# Edits to an antibody Fv against Asgard Gar1

The starting design was an antibody Fv set against loops and a short helix of Gar1, an H/ACA RNA-protein complex component from the Asgard group.

Target: MERERIKKLGAVEYFTDLGHAIVHDPPKLPKIGSNVVTERMEHIGKIADIFGPVKSPYVSIRIKPQYKETIEVDTTLYVIDRKPPNVRQRKKSYSHKYSKAIKK

Starting design: VH: EVKLVESGGDLVKPGGSLKLSCAASGFTFDDYNMSWVRQTPDKRLEWVATITFVLNKKYYPDSVKGRFTISRDNAKNTLYLQIDSLKSEDTAIYFCARDIFFEGMDYWGQGTSVTVSS VL: DIVMTQSPATLSVTPGDRVSLSCRASQTVAKLLHWYQQKSHESPRLLIKFADQLESGIPSRFSGSGSGSDFTLSINSVEPEDVGVYYCQNTRDLPFTFGGGTKLEIK

Here is the predicted structure of the unmutated complex.
Amino acid sequence: MERERIKKLGAVEYFTDLGHAIVHDPPKLPKIGSNVVTERMEHIGKIADIFGPVKSPYVSIRIKPQYKETIEVDTTLYVIDRKPPNVRQRKKSYSHKYSKAIKK
Amino acid sequence: EVKLVESGGDLVKPGGSLKLSCAASGFTFDDYNMSWVRQTPDKRLEWVATITFVLNKKYYPDSVKGRFTISRDNAKNTLYLQIDSLKSEDTAIYFCARDIFFEGMDYWGQGTSVTVSS
Amino acid sequence: DIVMTQSPATLSVTPGDRVSLSCRASQTVAKLLHWYQQKSHESPRLLIKFADQLESGIPSRFSGSGSGSDFTLSINSVEPEDVGVYYCQNTRDLPFTFGGGTKLEIK
């Protein structure tokens, strides 16, 4: 089952005055709102913005309050996409109970 | 409803081995980190292993590193803990627990008892 | 390893009392500190995550505070069902250590 929706974002280069972490020139552009994790899978925040040159963009990450003291310059960050939402439509299979019905 | 059921605990001699299992249901097992935590007879809790749902990265404290191996089988919704070279200090109740992104272990099983005695 | 030290070891109280349980870390854990309750013959139950975030389904009489190395779990009006052992846990650094627990008793 594929679960590998993890993509390297890059190392934190600096922080903005608002406390966002900035990563420069990621291998692949992330989507705004994507979940950002550390190497050991701590969910530290989300992609807030992408700016700068088209060929060498900067990515802004909004960091959760509880992680602001732990993320530093040179911390490597990753973007993780979850598999499709864990809930497939509510339980839908009832048919096994009556699959035996015989049509004449 | 989330359910975790451990099994495989037993009475064993020092130097022996056990494999513990944790059967999971009521949630998408593949989307969660899973951990083992043990409770020793003095009621202390000790985290002993975590396996992440992305890349199956495995983490252990130094006290069990090299002797314990956590693994998972997502097709069977089952978490495992292989415990080798058992020592008397490994005597404990072993719980499996669910976690996502290390935000706390929100569901725990009932535990399985391991006793190491000569 | 970050050592988590809980005090007191045992706390005997009357229903309705306001109580505070202490957890101290040997190094800063920022807010990466969680509280669990374990009732007799039960598994631990998550009460509070990240020092002060109450878990869904937990009564509002429970609250947490602190950051860095000094943390408090408060129960503003203890009820008989709160009897049990309370543990704090660090998730700032590996290994994810627990405190030794505080046993809460009702008199």

Structures and outcomes here are predictions from a structural model, plausible but untested by experiment. Numbering is sequential along each chain.

Heavy CDR-H2 covered Gar1 Ile6 and Met41, with heavy Lys57 pairing with Gar1 Glu39. In CDR-H3, heavy Phe101 lay against Gar1 Val37, His43 and Ile80, and heavy Glu103 formed a salt bridge with Gar1 Lys64. Both chains surrounded Gar1 Arg40, and the light chain also met the helix spanning Gar1 Gln66 to Thr70. Each variant was built on the best design so far, the incumbent.

## 1. Heavy I100F/light F96Y

Heavy Ile100 (CDR-H3) had no stable contact, and light Phe96 (CDR-L3) grazed Gar1 Arg40. The variant was predicted to engage Gar1 about as tightly as the incumbent, which stayed. In a shifted pose, light Tyr96 hydrogen-bonded to Gar1 Arg40 and heavy Phe102 reached Gar1 Met41, but heavy Phe100 found no partner. Extra contacts brought no evident net benefit.

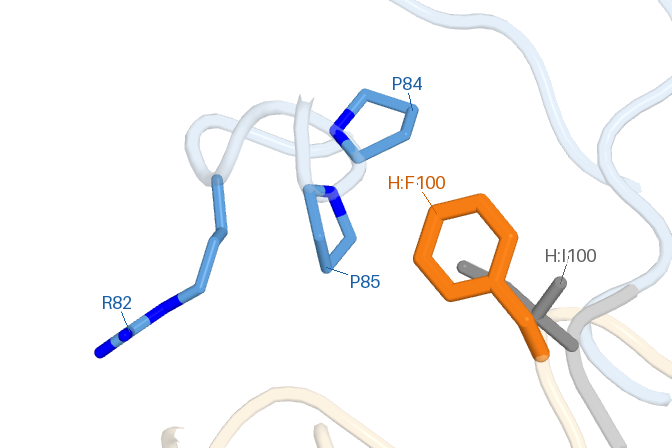
Heavy I100F near Gar1 Arg82, Pro84 and Pro85, with the old side chain gray, the new one orange and target residues blue. In every panel, a dashed line is a polar contact in that particular model; only those that persist from model to model count as bonds in the text.

## 2. Light F50T/L94Q

Light Phe50 (CDR-L2) rested on Gar1 Gln66, while light Leu94 (CDR-L3) brushed Gar1 Arg40. Introducing these edits greatly decreased predicted affinity, and they were dropped. No reliable pose emerged. Both replaced hydrophobic side chains with polar ones, so either could have cost packing surface.

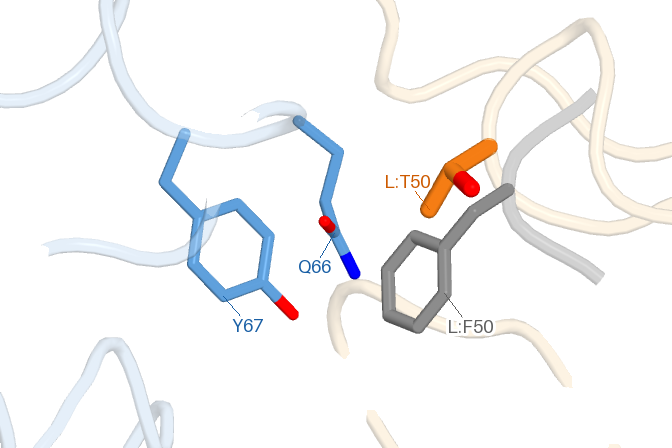
Light F50T beside Gar1 Gln66 and Tyr67.

## 3. Heavy Y32W/light F50L

Heavy Tyr32 (CDR-H1) lacked a consistent partner, and light Phe50 lay against Gar1 Gln66. This variant was predicted to bind far less tightly and was discarded. It could not be placed with confidence. Leucine may substitute poorly for a flat ring, although the bulkier tryptophan could also be responsible.

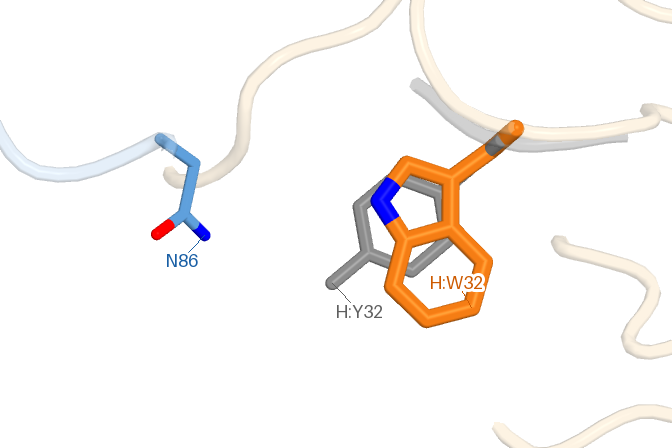
Heavy Y32W near Gar1 Asn86, with the variant laid onto the earlier pose.

## 4. Heavy D31E/I100Y

Heavy Asp31 (CDR-H1) skimmed Gar1 Lys83, and heavy Ile100 held no steady contact. With these edits, binding was expected to increase, and the variant became the incumbent. The pose moved, and heavy Tyr100 hydrogen-bonded to Gar1 Arg82 while packing against it and Gar1 Lys100. Heavy Glu31 lightly touched Gar1 Arg5, Arg82 and Lys83. A longer acid and a hydroxyl-bearing ring plausibly suit this basic patch, though their contributions were not separated.

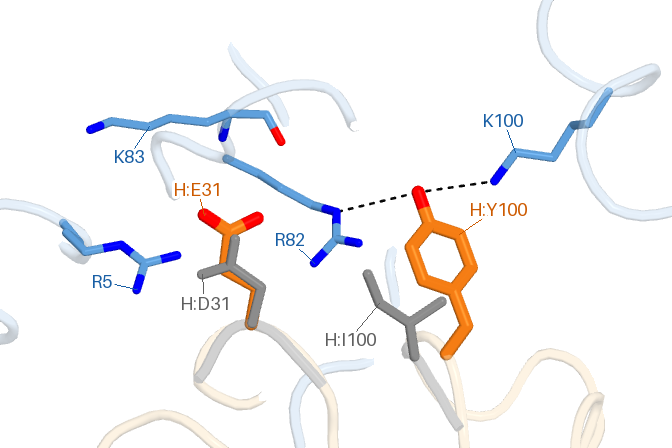
Heavy D31E/I100Y among Gar1 Arg5, Arg82, Lys83 and Lys100, with the old binder laid onto the new pose.

## 5. Heavy L55K/Y100W

Heavy Leu55 (CDR-H2) now had no stable contact, whereas heavy Tyr100 engaged Gar1 Arg82 and Lys100. The pair pushed predicted binding sharply downward and was not kept. The model found no dependable pose. Tryptophan lacks tyrosine's hydroxyl, and lysine added positive charge near a basic surface; either might have hurt.

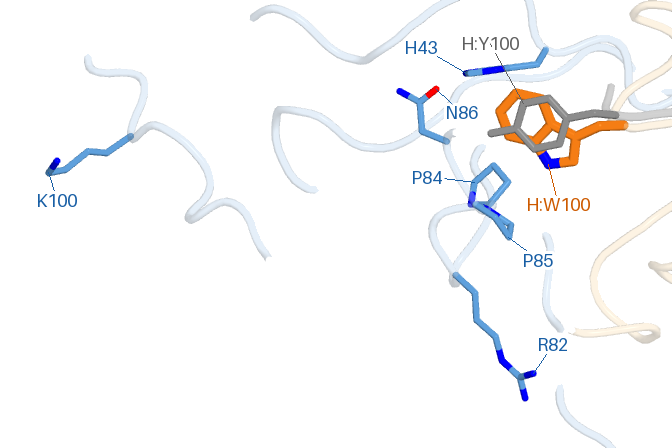
Heavy Y100W with Gar1 residues including Arg82, Pro84 and Lys100.

## 6. Light L32F/F96Q

Light Leu32 (CDR-L1) sat against Gar1 Tyr67 and Thr70, and light Phe96 against Gar1 Arg40. The model suggested much lower affinity, so the incumbent stood. The variant's placement was uncertain. Phenylalanine may have crowded the helix, or glutamine may have disturbed the usually hydrophobic junction between the antibody chains.

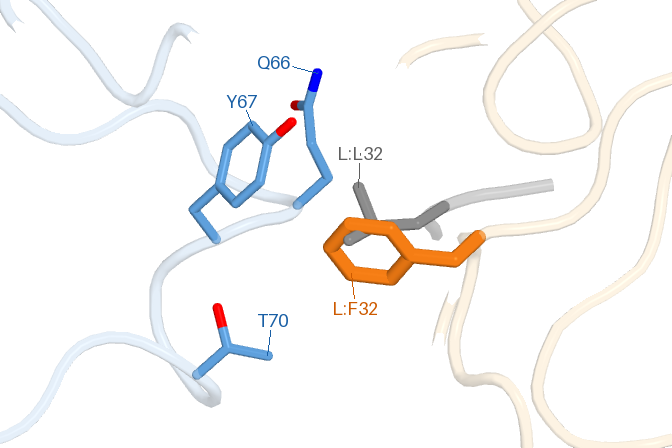
Light L32F beside Gar1 Gln66, Tyr67 and Thr70.

## 7. Heavy F102W

Heavy Phe102 (CDR-H3) packed against Gar1 Arg40 and Glu42. The Fv bearing F102W was predicted to engage Gar1 more tightly and became the incumbent. In an adjusted pose, tryptophan kept both contacts, added Gar1 Met41 and hydrogen-bonded to the backbone of Gar1 Arg40. The indole's broader face and its NH donor, which phenylalanine lacks, probably explain the gain.

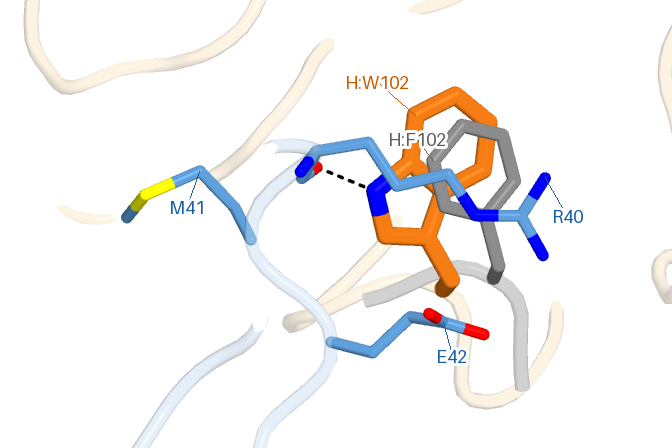
Heavy F102W against Gar1 Arg40, Met41 and Glu42.

## 8. Heavy V54I/M105E

Heavy Val54 (CDR-H2) touched Gar1 Arg5, Ile6 and Met41; heavy Met105 (CDR-H3) had no regular partner. These edits increased predicted affinity and were carried forward. As the pose shifted, heavy Ile54 packed on Gar1 Ile6, Met41 and Ile80, while heavy Glu105 made no steady contact. Heavy Asp30 lost a backbone hydrogen bond with Gar1 Arg5, and light Leu32 left Gar1 Thr70. Isoleucine may fill the hydrophobic patch better, but glutamate could also favor this positively charged target.

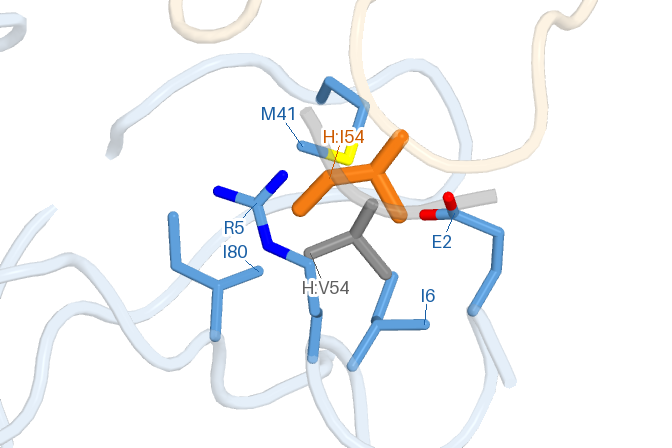
Heavy V54I with Gar1 residues including Ile6, Met41 and Ile80.

## 9. Light D93S

Light Asp93 (CDR-L3) made only marginal contact with Gar1 Arg40. The variant was predicted to bind about as tightly as the incumbent and was not adopted. Serine likewise only grazed that arginine, despite a change in pose, suggesting that the acid had contributed little.

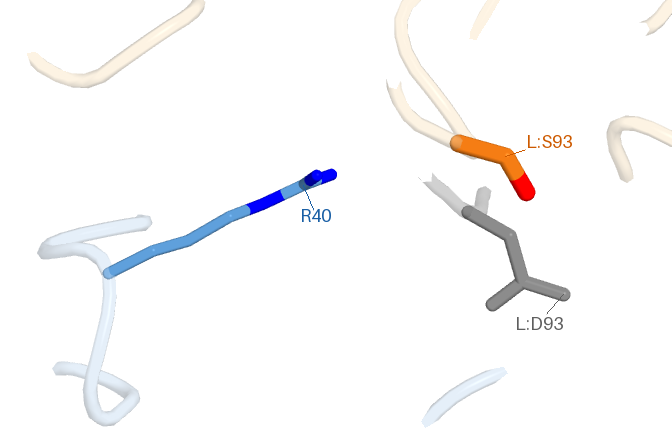
Light D93S near Gar1 Arg40.

## 10. Heavy D106W/light F50L

Heavy Asp106 (CDR-H3) had no persistent contact, while light Phe50 covered Gar1 Gln66 and Tyr67. Binding was expected to fall steeply, and both edits were dropped. No trustworthy pose was obtained. Every replacement of light Phe50 had now accompanied a large predicted loss, hinting that its ring matters, but none was made alone. Tryptophan could also have distorted the base of CDR-H3.

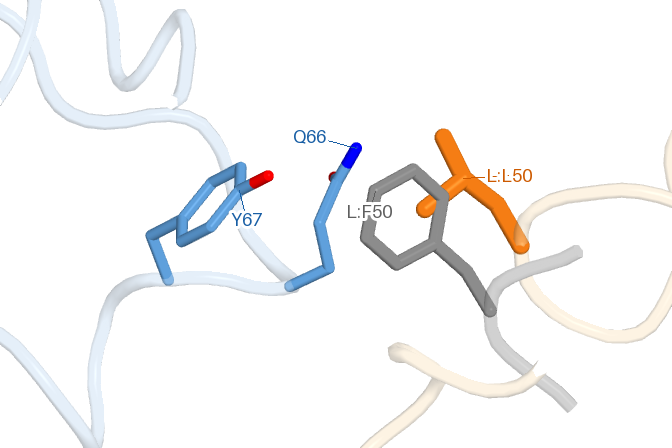
Light F50L beside Gar1 Gln66 and Tyr67.

## 11. Heavy L55A/R98S

Heavy Leu55 rested on Gar1 Ile6, and heavy Arg98 (CDR-H3) had no stable contact. The edits pushed predicted binding downward and were not retained. Neither new residue held a contact. The pose shifted, bringing heavy Phe53 to Gar1 Ile80 and heavy Tyr100 to Gar1 Pro84, but breaking the hydrogen bond from heavy Lys57 to the Gar1 Glu39 backbone. Alanine may be too short to cover Gar1 Ile6.

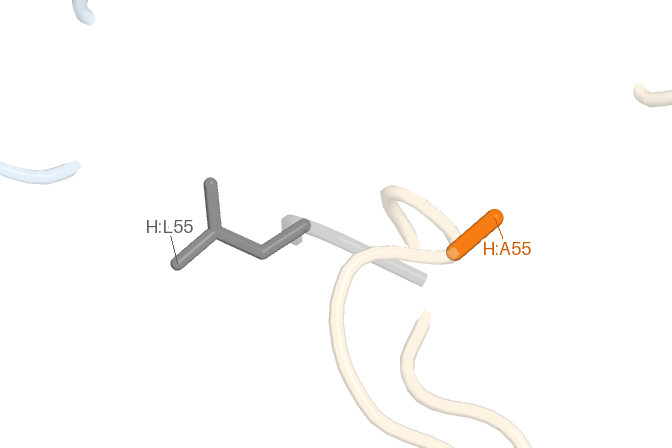
Heavy L55A, with the old binder laid onto the new pose and no target residue close enough to draw.

## 12. Heavy L55T/light F96L

Heavy Leu55 contacted Gar1 Ile6, and light Phe96 packed against Gar1 Arg40. The model suggested higher affinity, making this variant the incumbent. Heavy Thr55 still met Gar1 Ile6, while light Leu96 only brushed Gar1 Arg40. Heavy Glu31, Tyr100 and Phe101 all gained contact with Gar1 Pro84, although heavy Lys57 lost its backbone hydrogen bond and heavy Trp102 left Gar1 Met41. The benefit may have come from this reseating.

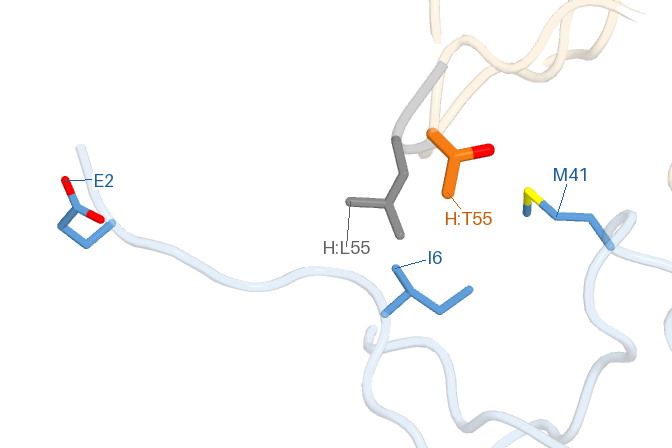
Heavy L55T near Gar1 Glu2, Ile6 and Met41.

## 13. Heavy R98S/light S56T

Heavy Arg98 still lacked a partner, and light Ser56 (CDR-L2) skimmed Gar1 Lys91. Predicted binding stayed about level, so the incumbent remained. Heavy Ser98 made no steady contact, and light Thr56 grazed Gar1 Arg88. Heavy Phe27 and Tyr32 reached Gar1 Val87, and heavy Trp102 regained Gar1 Met41. The apparent tolerance of R98S points tentatively to L55A as the liability in variant 11.

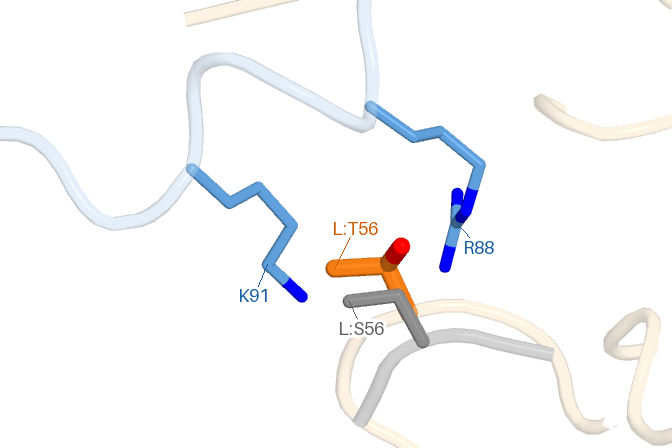
Light S56T near Gar1 Arg88 and Lys91.

## 14. Heavy F53L/light L96Y

Heavy Phe53 (CDR-H2) spanned Gar1 Met41 and Pro84; light Leu96 lightly touched Gar1 Arg40. The edits greatly decreased predicted affinity and were discarded. Heavy Leu53 kept only Gar1 Met41, and light Tyr96 merely grazed Gar1 Arg40. In the altered pose, heavy Trp102 reached Gar1 Met41, but heavy Glu31 left Gar1 Pro84 and light Leu32 left Gar1 Thr70. Lost ring packing on proline, renewed bulk at light position 96, or both could account for this.

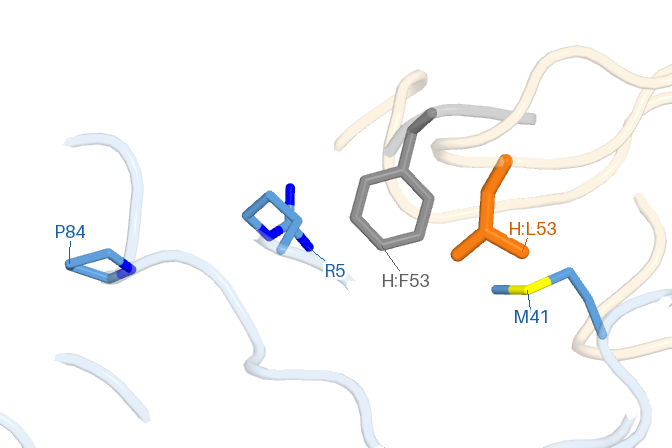
Heavy F53L with Gar1 Arg5, Met41 and Pro84.

## 15. Light T91N

Light Thr91 (CDR-L3) made a backbone hydrogen bond with Gar1 Arg40. Predicted binding was essentially unchanged, and the edit was not kept. Asparagine preserved the bond, as expected if the main chain supplies it. Light Glu55 gained a salt bridge with Gar1 Arg88 and heavy Trp102 touched Gar1 Met41, without evident benefit.

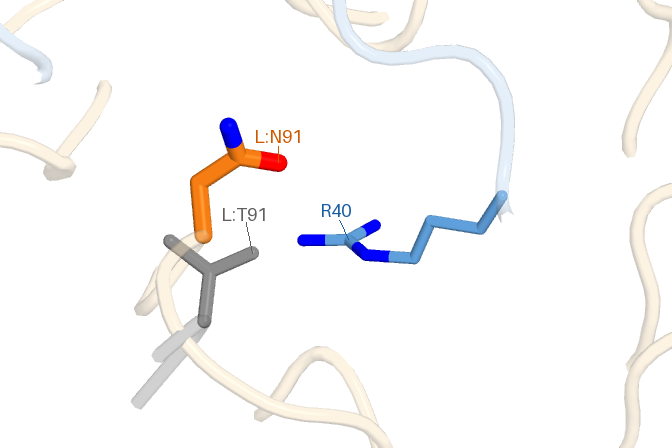
Light T91N beside Gar1 Arg40.

## 16. Heavy T55L

Heavy Thr55 lay against Gar1 Ile6. Restoring leucine left predicted affinity about where it was, so threonine stayed. Leucine covered the same residue, heavy Lys57 recovered its hydrogen bond to the Gar1 Glu39 backbone, and heavy Phe53 met Gar1 Arg5. With the two side chains seemingly interchangeable, light F96L probably drove the gain in variant 12.

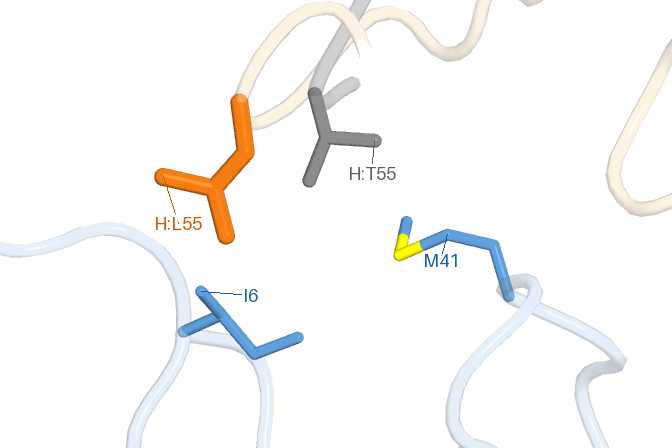
Heavy T55L near Gar1 Ile6 and Met41.

## The final design

Variant 12 was the overall best, carrying heavy D31E/V54I/L55T/I100Y/F102W/M105E and light F96L. It was predicted to bind far more tightly than the starting design, through a confidently modelled interface.

Final design: VH: EVKLVESGGDLVKPGGSLKLSCAASGFTFDEYNMSWVRQTPDKRLEWVATITFITNKKYYPDSVKGRFTISRDNAKNTLYLQIDSLKSEDTAIYFCARDYFWEGEDYWGQGTSVTVSS VL: DIVMTQSPATLSVTPGDRVSLSCRASQTVAKLLHWYQQKSHESPRLLIKFADQLESGIPSRFSGSGSGSDFTLSINSVEPEDVGVYYCQNTRDLPLTFGGGTKLEIK

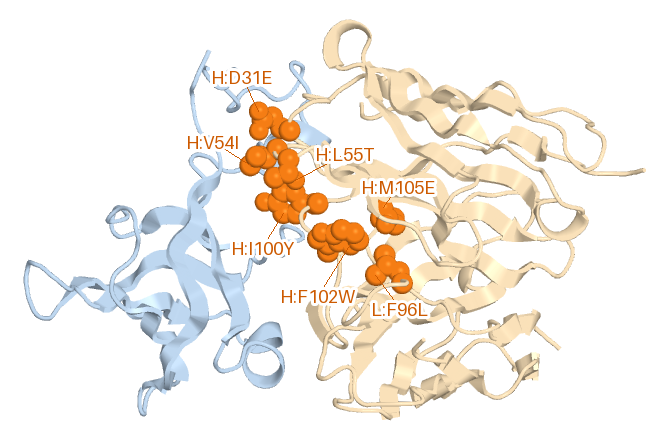
The final complex, with Gar1 pale blue, the Fv pale orange and side chains differing from the start as orange spheres.

The predictions favor hydrophobic cover for Gar1 Ile6, Val37, Met41, Ile80 and Pro84, supplied by heavy Ile54 and the rings of heavy Phe53, Tyr100 and Phe101, with threonine or leucine at heavy position 55. They favor complementary charges nearby: heavy Glu31 for Gar1 Arg5 and Arg82, heavy Lys57 for Gar1 Glu39, and heavy Glu103 for Gar1 Lys64.

Around Gar1 Arg40, the clearest preference is tryptophan at heavy position 102, alongside backbone hydrogen bonds from light positions 91 and 92 and, probably, leucine rather than a ring at light position 96. The Gar1 helix appears to suit light Leu32 and Phe50.

The predictions argue against removing the rings at light position 50 or heavy position 53, enlarging light Leu32 or heavy Tyr100, and placing alanine or lysine at heavy position 55, although each of these cautions rests on paired edits.